# Fitting a nanobody to a YCII-related protein

The surface this nanobody covers is a β-strand and the helices beside it on a YCII-related domain-containing protein from Ignavibacteriota. Nothing here was measured: both the structures and the effects on binding are computed predictions.

Target sequence: MHFIIIARDFKDEKALERRMAARTEHLKNADKLREEGKLVYAAALLNEEGKMAGSIMAVNFDSEAELNETWIKNEPYVLGKVWETVEINKAAPAPVTQDRK

Starting nanobody: QVQLVESGGGLVQAGDSLTLSCAASGRGYIIFVTGWFRQHPGKEREFVASIEAVGGSTYYADSVKGRFTISRDDVKNMVYLQMNSLKPEDTAVYYCAAGIRFGALLRPEEFDYWGQGTQVTVSS

Co-folded model of the target and the binder:
Amino acid sequence: MHFIIIARDFKDEKALERRMAARTEHLKNADKLREEGKLVYAAALLNEEGKMAGSIMAVNFDSEAELNETWIKNEPYVLGKVWETVEINKAAPAPVTQDRK
Amino acid sequence: QVQLVESGGGLVQAGDSLTLSCAASGRGYIIFVTGWFRQHPGKEREFVASIEAVGGSTYYADSVKGRFTISRDDVKNMVYLQMNSLKPEDTAVYYCAAGIRFGALLRPEEFDYWGQGTQVTVSS
Repeated sequence: MHFIIIARDFKDEKALERRMAARTEHLKNADKLREEGKLVYAAALLNEEGKMAGSIMAVNFDSEAELNETWIKNEPYVLGKVWETVEINKAAPAPVTQDRK
Repeated sequence: QVQLVESGGGLVQAGDSLTLSCAASGRGYIIFVTGWFRQHPGKEREFVASIEAVGGSTYYADSVKGRFTISRDDVKNMVYLQMNSLKPEDTAVYYCAAGIRFGALLRPEEFDYWGQGTQVTVSS
């Protein structure tokens, strides 16, 4: 099942610092999800100043329960207090995005 | 939206045990914390217990420590409140609450979604 994940960072003055501190482990985890066929697309969401303030991720899991248990509980941006909220949306990818490299 | 439905309330005798259940459905957010609050007639809602989704840490009001236990079943999307050694003072409407913002813990304003409540009545 496809999901669009929209995460918003904390808004305190140290939030970006925490994101940068966790970023290496977050990217390693994203690489692992990609190798398992579970990550389709990921991007940082930027604020008006061009600084990272959230994340969007298009992912594949069998269920929301699997997504929570196998990914979110160990996600470096969750454990590192980077993401304040995580919105989960079931999604159907459009055909135009198929086979793009 | 997150929808919460409590069950398991009822009338019991002092000293009895009771288990409340909270079922979460209609997701759209990760739930970082689930809590139980209770409201006595004419009073404000008061904190009873909470459990974090990450790490599984539990927190209890002093009035229920040692008697109540909160737990999760992530497969069933359920949170339970086991209430042992019930007292007449535990008589209240019990509410399940969920926080979608990381860091919610004890205060009612930290929780974003609420159930309709289940009545627990403990007779002498």

Residues are numbered sequentially along each chain, without an antibody numbering scheme. Every edit is made to the binder, and the parent is the best design so far.

## 1. Ile30 to Gly and Arg101 to Leu

What happens when CDR1 loses a side chain and CDR3 loses a charge?

The design is predicted to bind far worse. In the parent, Ile30 rests against the target's Ile72, Val86 and Ile88 and forms a backbone hydrogen bond with Val86, while Arg101 lies along the target's Glu84 and Thr85. The variant cannot be placed reliably, and either edit could be responsible. Neither is kept.

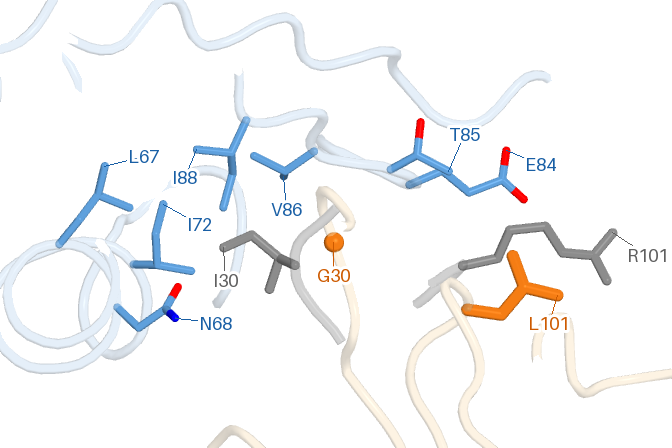
Ile30 to Gly and Arg101 to Leu, overlaid on the parent's pose, with old side chains gray, new ones orange and target residues, including Ile72, Glu84 and Val86, blue. Each close-up shows one of several predicted models, with close polar atoms joined by dashes; the discussion ignores those that don't recur across predictions.

## 2. Tyr29 to Asp

How does a small acid compare with this CDR1 ring?

Predicted binding is far worse, so Tyr29 stays. Its ring covers Val86 and Glu87 on the target strand, whereas aspartate yields no dependable complex. The acid probably gives up that packing and brings a negative charge near Glu87.

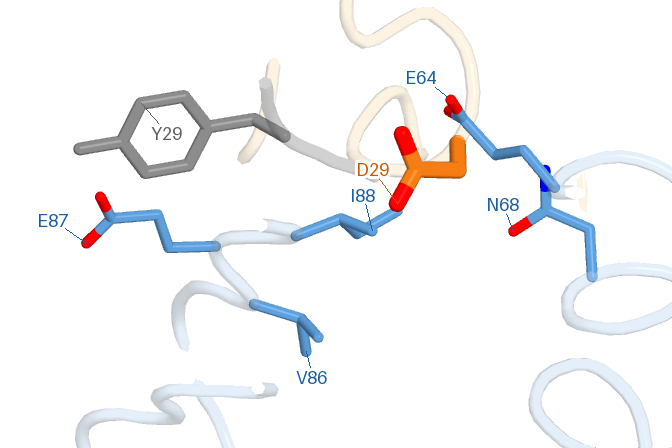
Tyr29 to Asp, overlaid on the parent's pose beside target Val86 and Glu87.

## 3. Arg101 to Tyr

What does exchanging this CDR3 arginine for an aromatic residue do?

The design is predicted to bind much worse and is dropped. Arg101 leans on the target's Glu84 and Thr85; with tyrosine, the binder's position becomes uncertain. A flexible, positive side chain may suit the neighborhood of acidic Glu84 better than a neutral one.

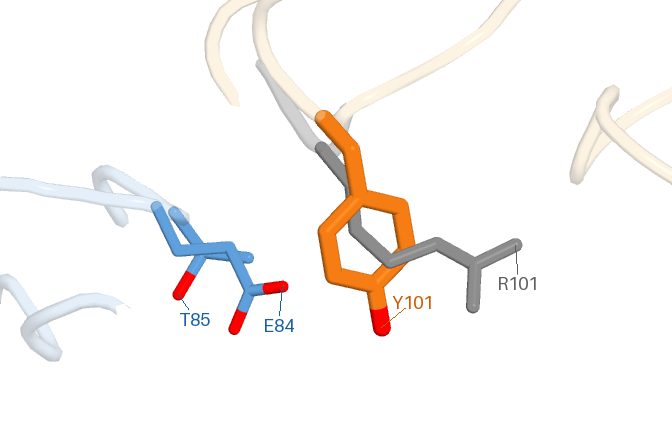
Arg101 to Tyr, with target Glu84 and Thr85.

## 4. Val54 to Ile

What comes of one extra carbon in CDR2?

Predicted binding is about the same, and Val54 remains. Valine only grazes the target's Lys73, Val78 and Leu79, and isoleucine brushes Ile72, Lys73 and Val78 just as lightly. The position seems too peripheral for this small edit to matter.

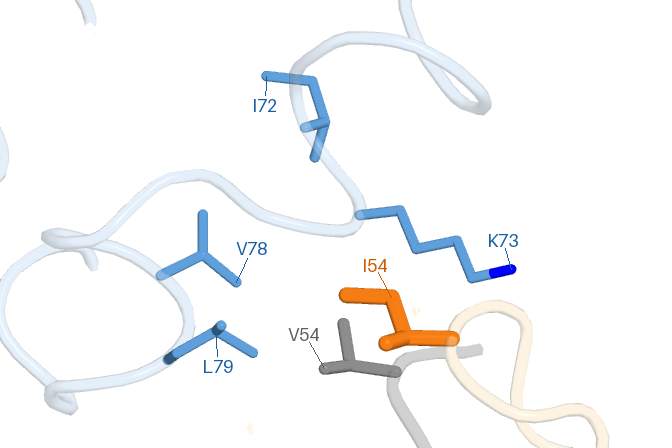
Val54 to Ile, with target Ile72, Lys73, Val78 and Leu79.

## 5. Gly28 to Pro

How does the design respond to a stiffer CDR1 backbone?

It is predicted to bind far worse, so glycine is retained. The backbone of Gly28 hydrogen-bonds to that of the target's Ile88, and no convincing arrangement emerges with proline. Proline restricts backbone angles and lacks an amide hydrogen, either of which could upset this pairing.

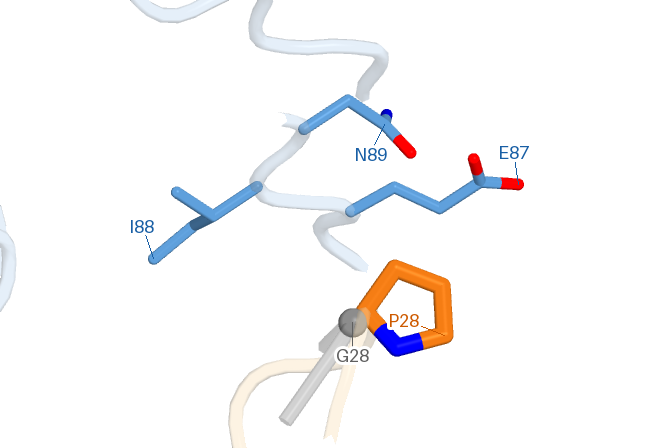
Gly28 to Pro, with target Glu87, Ile88 and Asn89.

## 6. Ile30 to Thr

What follows from a smaller branched side chain bearing a hydroxyl?

This design is predicted to bind better and becomes the parent. Thr30 keeps the contact with the target's Ile72 and the backbone bond to Val86. It gives up isoleucine's packing against Val86 and Ile88 but gains a hydrogen bond to Asn68 on the target helix. That bond plausibly pays for the lost packing, even though the binder's Arg72 now sits near the target's similarly charged Lys73.

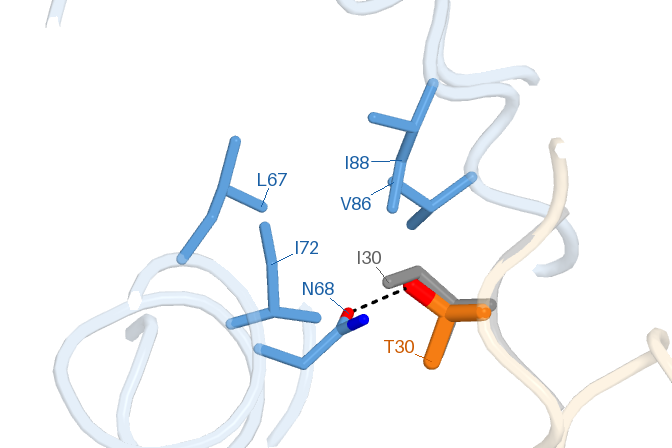
Ile30 to Thr, with target Asn68, Ile72, Val86 and Ile88.

## 7. Phe32 to Arg

How does a positive side chain fare in place of this CDR1 ring?

The design is predicted to bind worse and is set aside. Phe32 sits against the target's hydrophobic Val78 and Val86. Arg32 instead hydrogen-bonds to the target's Asn68, and the binder shifts: Thr30 loses its own bond to Asn68, and Gly28 its backbone bond to Ile88. New contacts, including a salt bridge from binder Glu52 to target Lys81, apparently do not compensate.

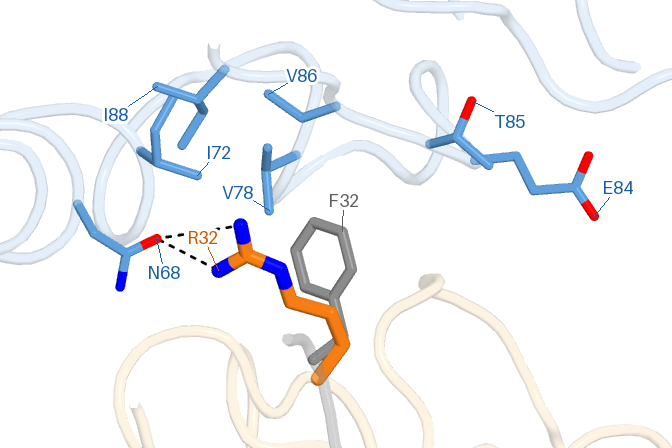
Phe32 to Arg, with target Asn68, Val78, Val86 and Ile88.

## 8. Ala53 to Trp

What does a much larger side chain do at this CDR2 position?

Predicted binding is better, and Trp53 is carried forward. Alanine scarcely reaches the target's Lys73, while tryptophan spreads over Asn68, Ile72 and Lys73 and hydrogen-bonds to Glu69. Covering more of this helix is the likely benefit. Elsewhere, binder Phe102 picks up target Val78, and binder Arg72 is no longer close to Lys73.

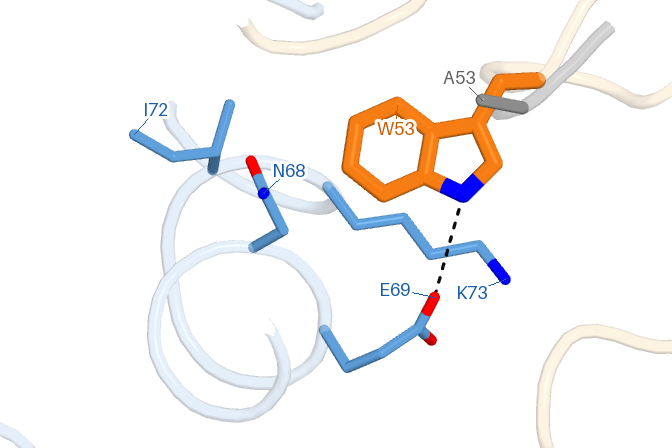
Ala53 to Trp, with target Asn68, Glu69, Ile72 and Lys73.

## 9. Phe32 to Tyr

What difference does a hydroxyl on this ring make?

The design is predicted to bind far worse, leaving Phe32 in place. Phenylalanine contacts the target's Val78 and Val86, but the tyrosine variant has no trustworthy placement. Together with the arginine result, this suggests a snug, nonpolar site that accommodates polar groups poorly.

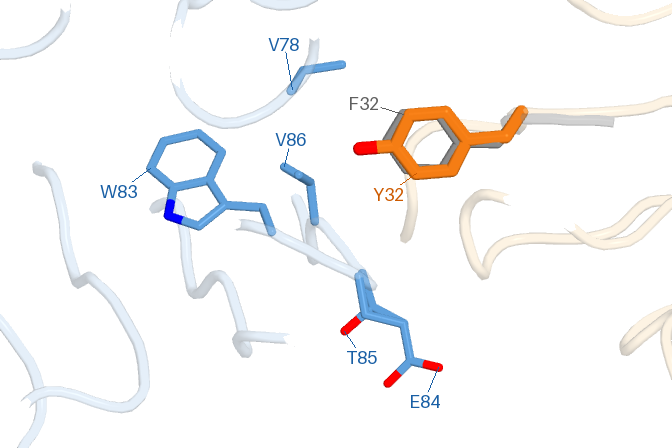
Phe32 to Tyr, with target Val78, Trp83 and Val86.

## 10. Thr30 to Asn

How does another hydrogen-bonding residue compare with threonine?

With asparagine the design is predicted to bind much worse, so Thr30 stays. In this parent, threonine hydrogen-bonds to the target's Asn68 and meets Val86 through both packing and a backbone bond. Asparagine gives no reliable structure to inspect. Isoleucine and threonine both branch at the β-carbon, unlike asparagine or glycine, so that shape may help hold the backbone against the target strand.

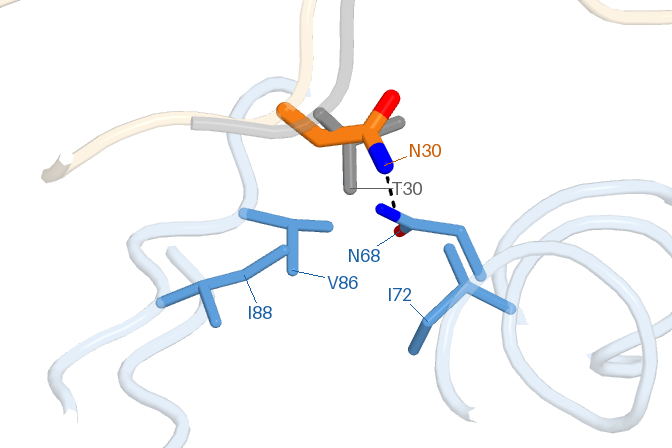
Thr30 to Asn, with target Asn68, Ile72 and Val86.

## 11. Phe102 to Ile

What happens when this CDR3 ring becomes a branched aliphatic group?

Predicted binding hardly changes, and the parent is retained. Phe102 touches the target's Phe10, Val78 and Lys81; Ile102 keeps only Val78 among these, but preserves the backbone hydrogen bond to Glu84. Binder Ile100 gains contact with target Thr85, while Trp53 loses its bond to Glu69 and Thr30 its packing against Val86. At position 102, the backbone may matter more than the ring.

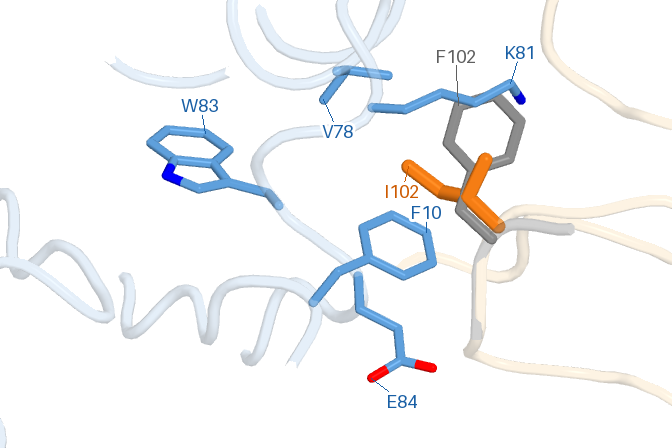
Phe102 to Ile, with target Phe10, Val78, Lys81 and Glu84.

## 12. Trp53 to Phe and Phe102 to Val

What results from trimming side chains in CDR2 and CDR3 together?

The pair is predicted to bind better, and both edits enter the parent. Phe53 lies against the target's Asn68, Glu69 and Lys73, without tryptophan's hydrogen bond or Ile72 contact. Val102 leaves the target's Val78 and Lys81, touches Phe10 and Glu84, and keeps the backbone bond.

In CDR1, Thr30 trades packing against target Val86 for Asn68, and Phe32 reaches target Ile72, although binder Arg72 is again near Lys73. The smaller residues may let the loops settle more favorably, but neither edit can be credited alone.

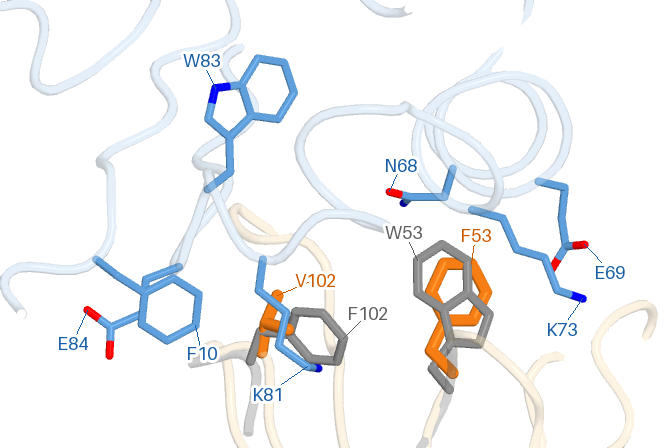
Trp53 to Phe and Phe102 to Val, with target Phe10, Asn68, Glu69, Lys73 and Glu84.

## 13. Arg27 to His

How does a shorter, mostly neutral residue behave here in CDR1?

The design is predicted to bind about as well as the parent, which keeps Arg27. Both side chains rest against the target's Glu64, suggesting that a full positive charge is dispensable here.

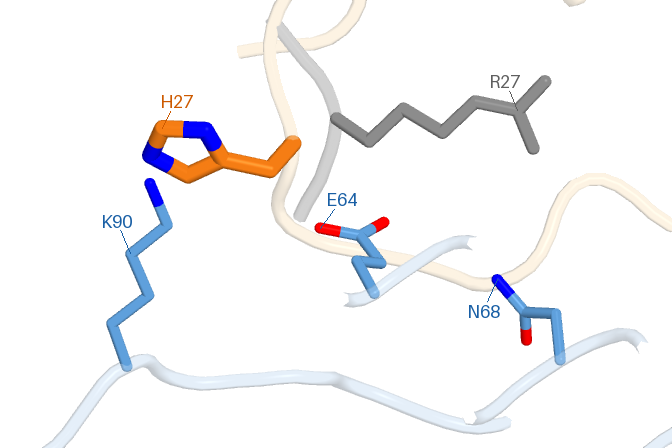
Arg27 to His, with target Glu64, Asn68 and Lys90.

## 14. Val33 to Thr

What is the effect of swapping a methyl for a hydroxyl next to Phe32?

Predicted binding stays about level, and the edit is not adopted. Neither residue makes a lasting contact with the target, and their similar shapes probably leave the loop undisturbed.

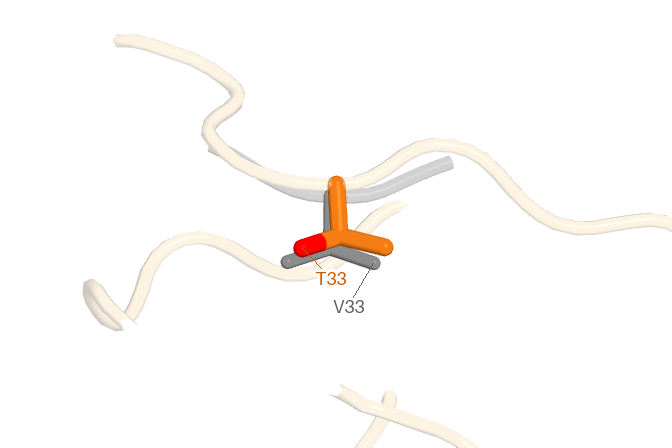
Val33 to Thr, with no target residue near enough to draw.

## 15. Arg27 to His and Arg101 to Leu

What happens when both of these arginines are replaced?

The design is predicted to bind far worse, and both arginines stay. His27 still touches the target's Glu64 and adds a hydrogen bond to it, Leu101 still touches Glu84, and binder Tyr29 gains target Thr85. These contacts do not explain the decline. Because His27 alone makes little difference in the same parent, suspicion falls on Leu101 or the combination. Losing positive charge near Glu84 would also fit designs 1 and 3.

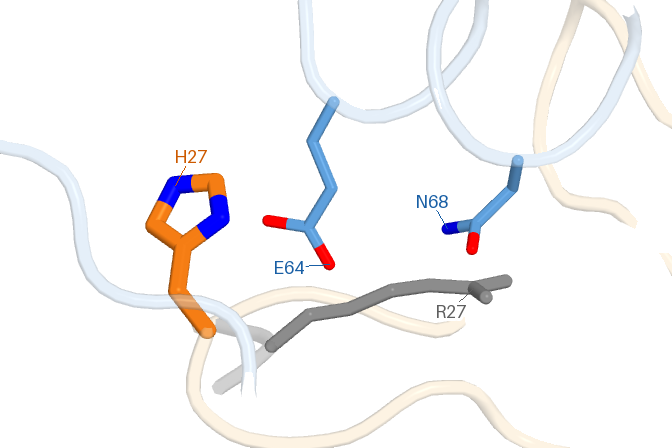
Arg27 to His, with target Glu64 and Asn68.

## 16. Phe53 to Gln

How does a flexible amide compare with this CDR2 ring?

Predicted binding is much worse, so Phe53 is kept. The ring covers the target's Asn68, Glu69 and Lys73, while glutamine holds no consistent contact. Although those target residues are polar, their carbon-rich portions appear to offer a platform for a broad ring, as tryptophan's advantage over alanine also suggests.

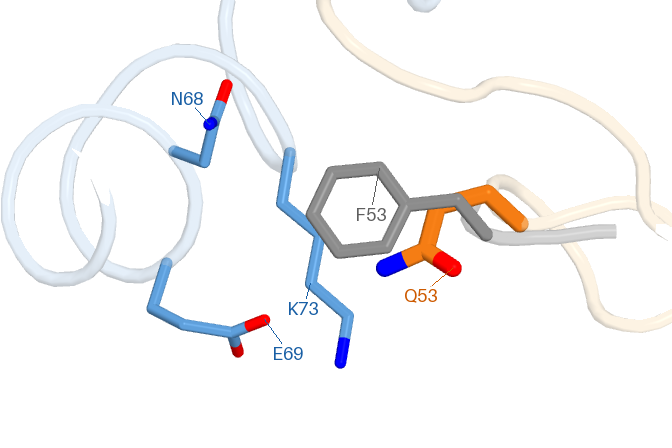
Phe53 to Gln, with target Asn68, Glu69 and Lys73.

## What this target wants

The best overall is design 12, which is predicted to bind far better than the starting nanobody and has a confidently modelled interface. Its net edits are Ile30 to Thr, Ala53 to Phe and Phe102 to Val.

Final sequence: QVQLVESGGGLVQAGDSLTLSCAASGRGYTIFVTGWFRQHPGKEREFVASIEFVGGSTYYADSVKGRFTISRDDVKNMVYLQMNSLKPEDTAVYYCAAGIRVGALLRPEEFDYWGQGTQVTVSS

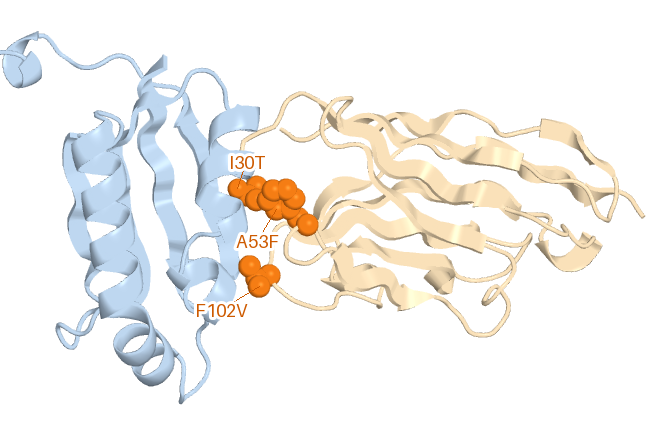
The whole final complex, with the target pale blue, the binder pale orange and side chains that differ from the start as orange spheres.

The predictions favor a binder that pairs with the target strand through backbone hydrogen bonds, from binder positions 28, 30 and 102 to target Ile88, Val86 and Glu84 respectively. Around that pairing, they favor glycine at 28, tyrosine at 29 over the strand, and threonine at 30, which combines β-branching with a hydrogen bond to target Asn68. Phenylalanine at 32 suits the target's hydrophobic Ile72, Val78 and Val86, an aromatic ring at 53 covers the helix, and arginine at 101 lies beside target Glu84.

Position 102 accepts hydrophobic residues of several sizes, and the single edits at 27, 33 and 54 matter little. The predictions argue against proline at 28, aspartate at 29, asparagine and possibly glycine at 30, polar or charged groups at 32, glutamine at 53, and tyrosine or probably leucine at 101.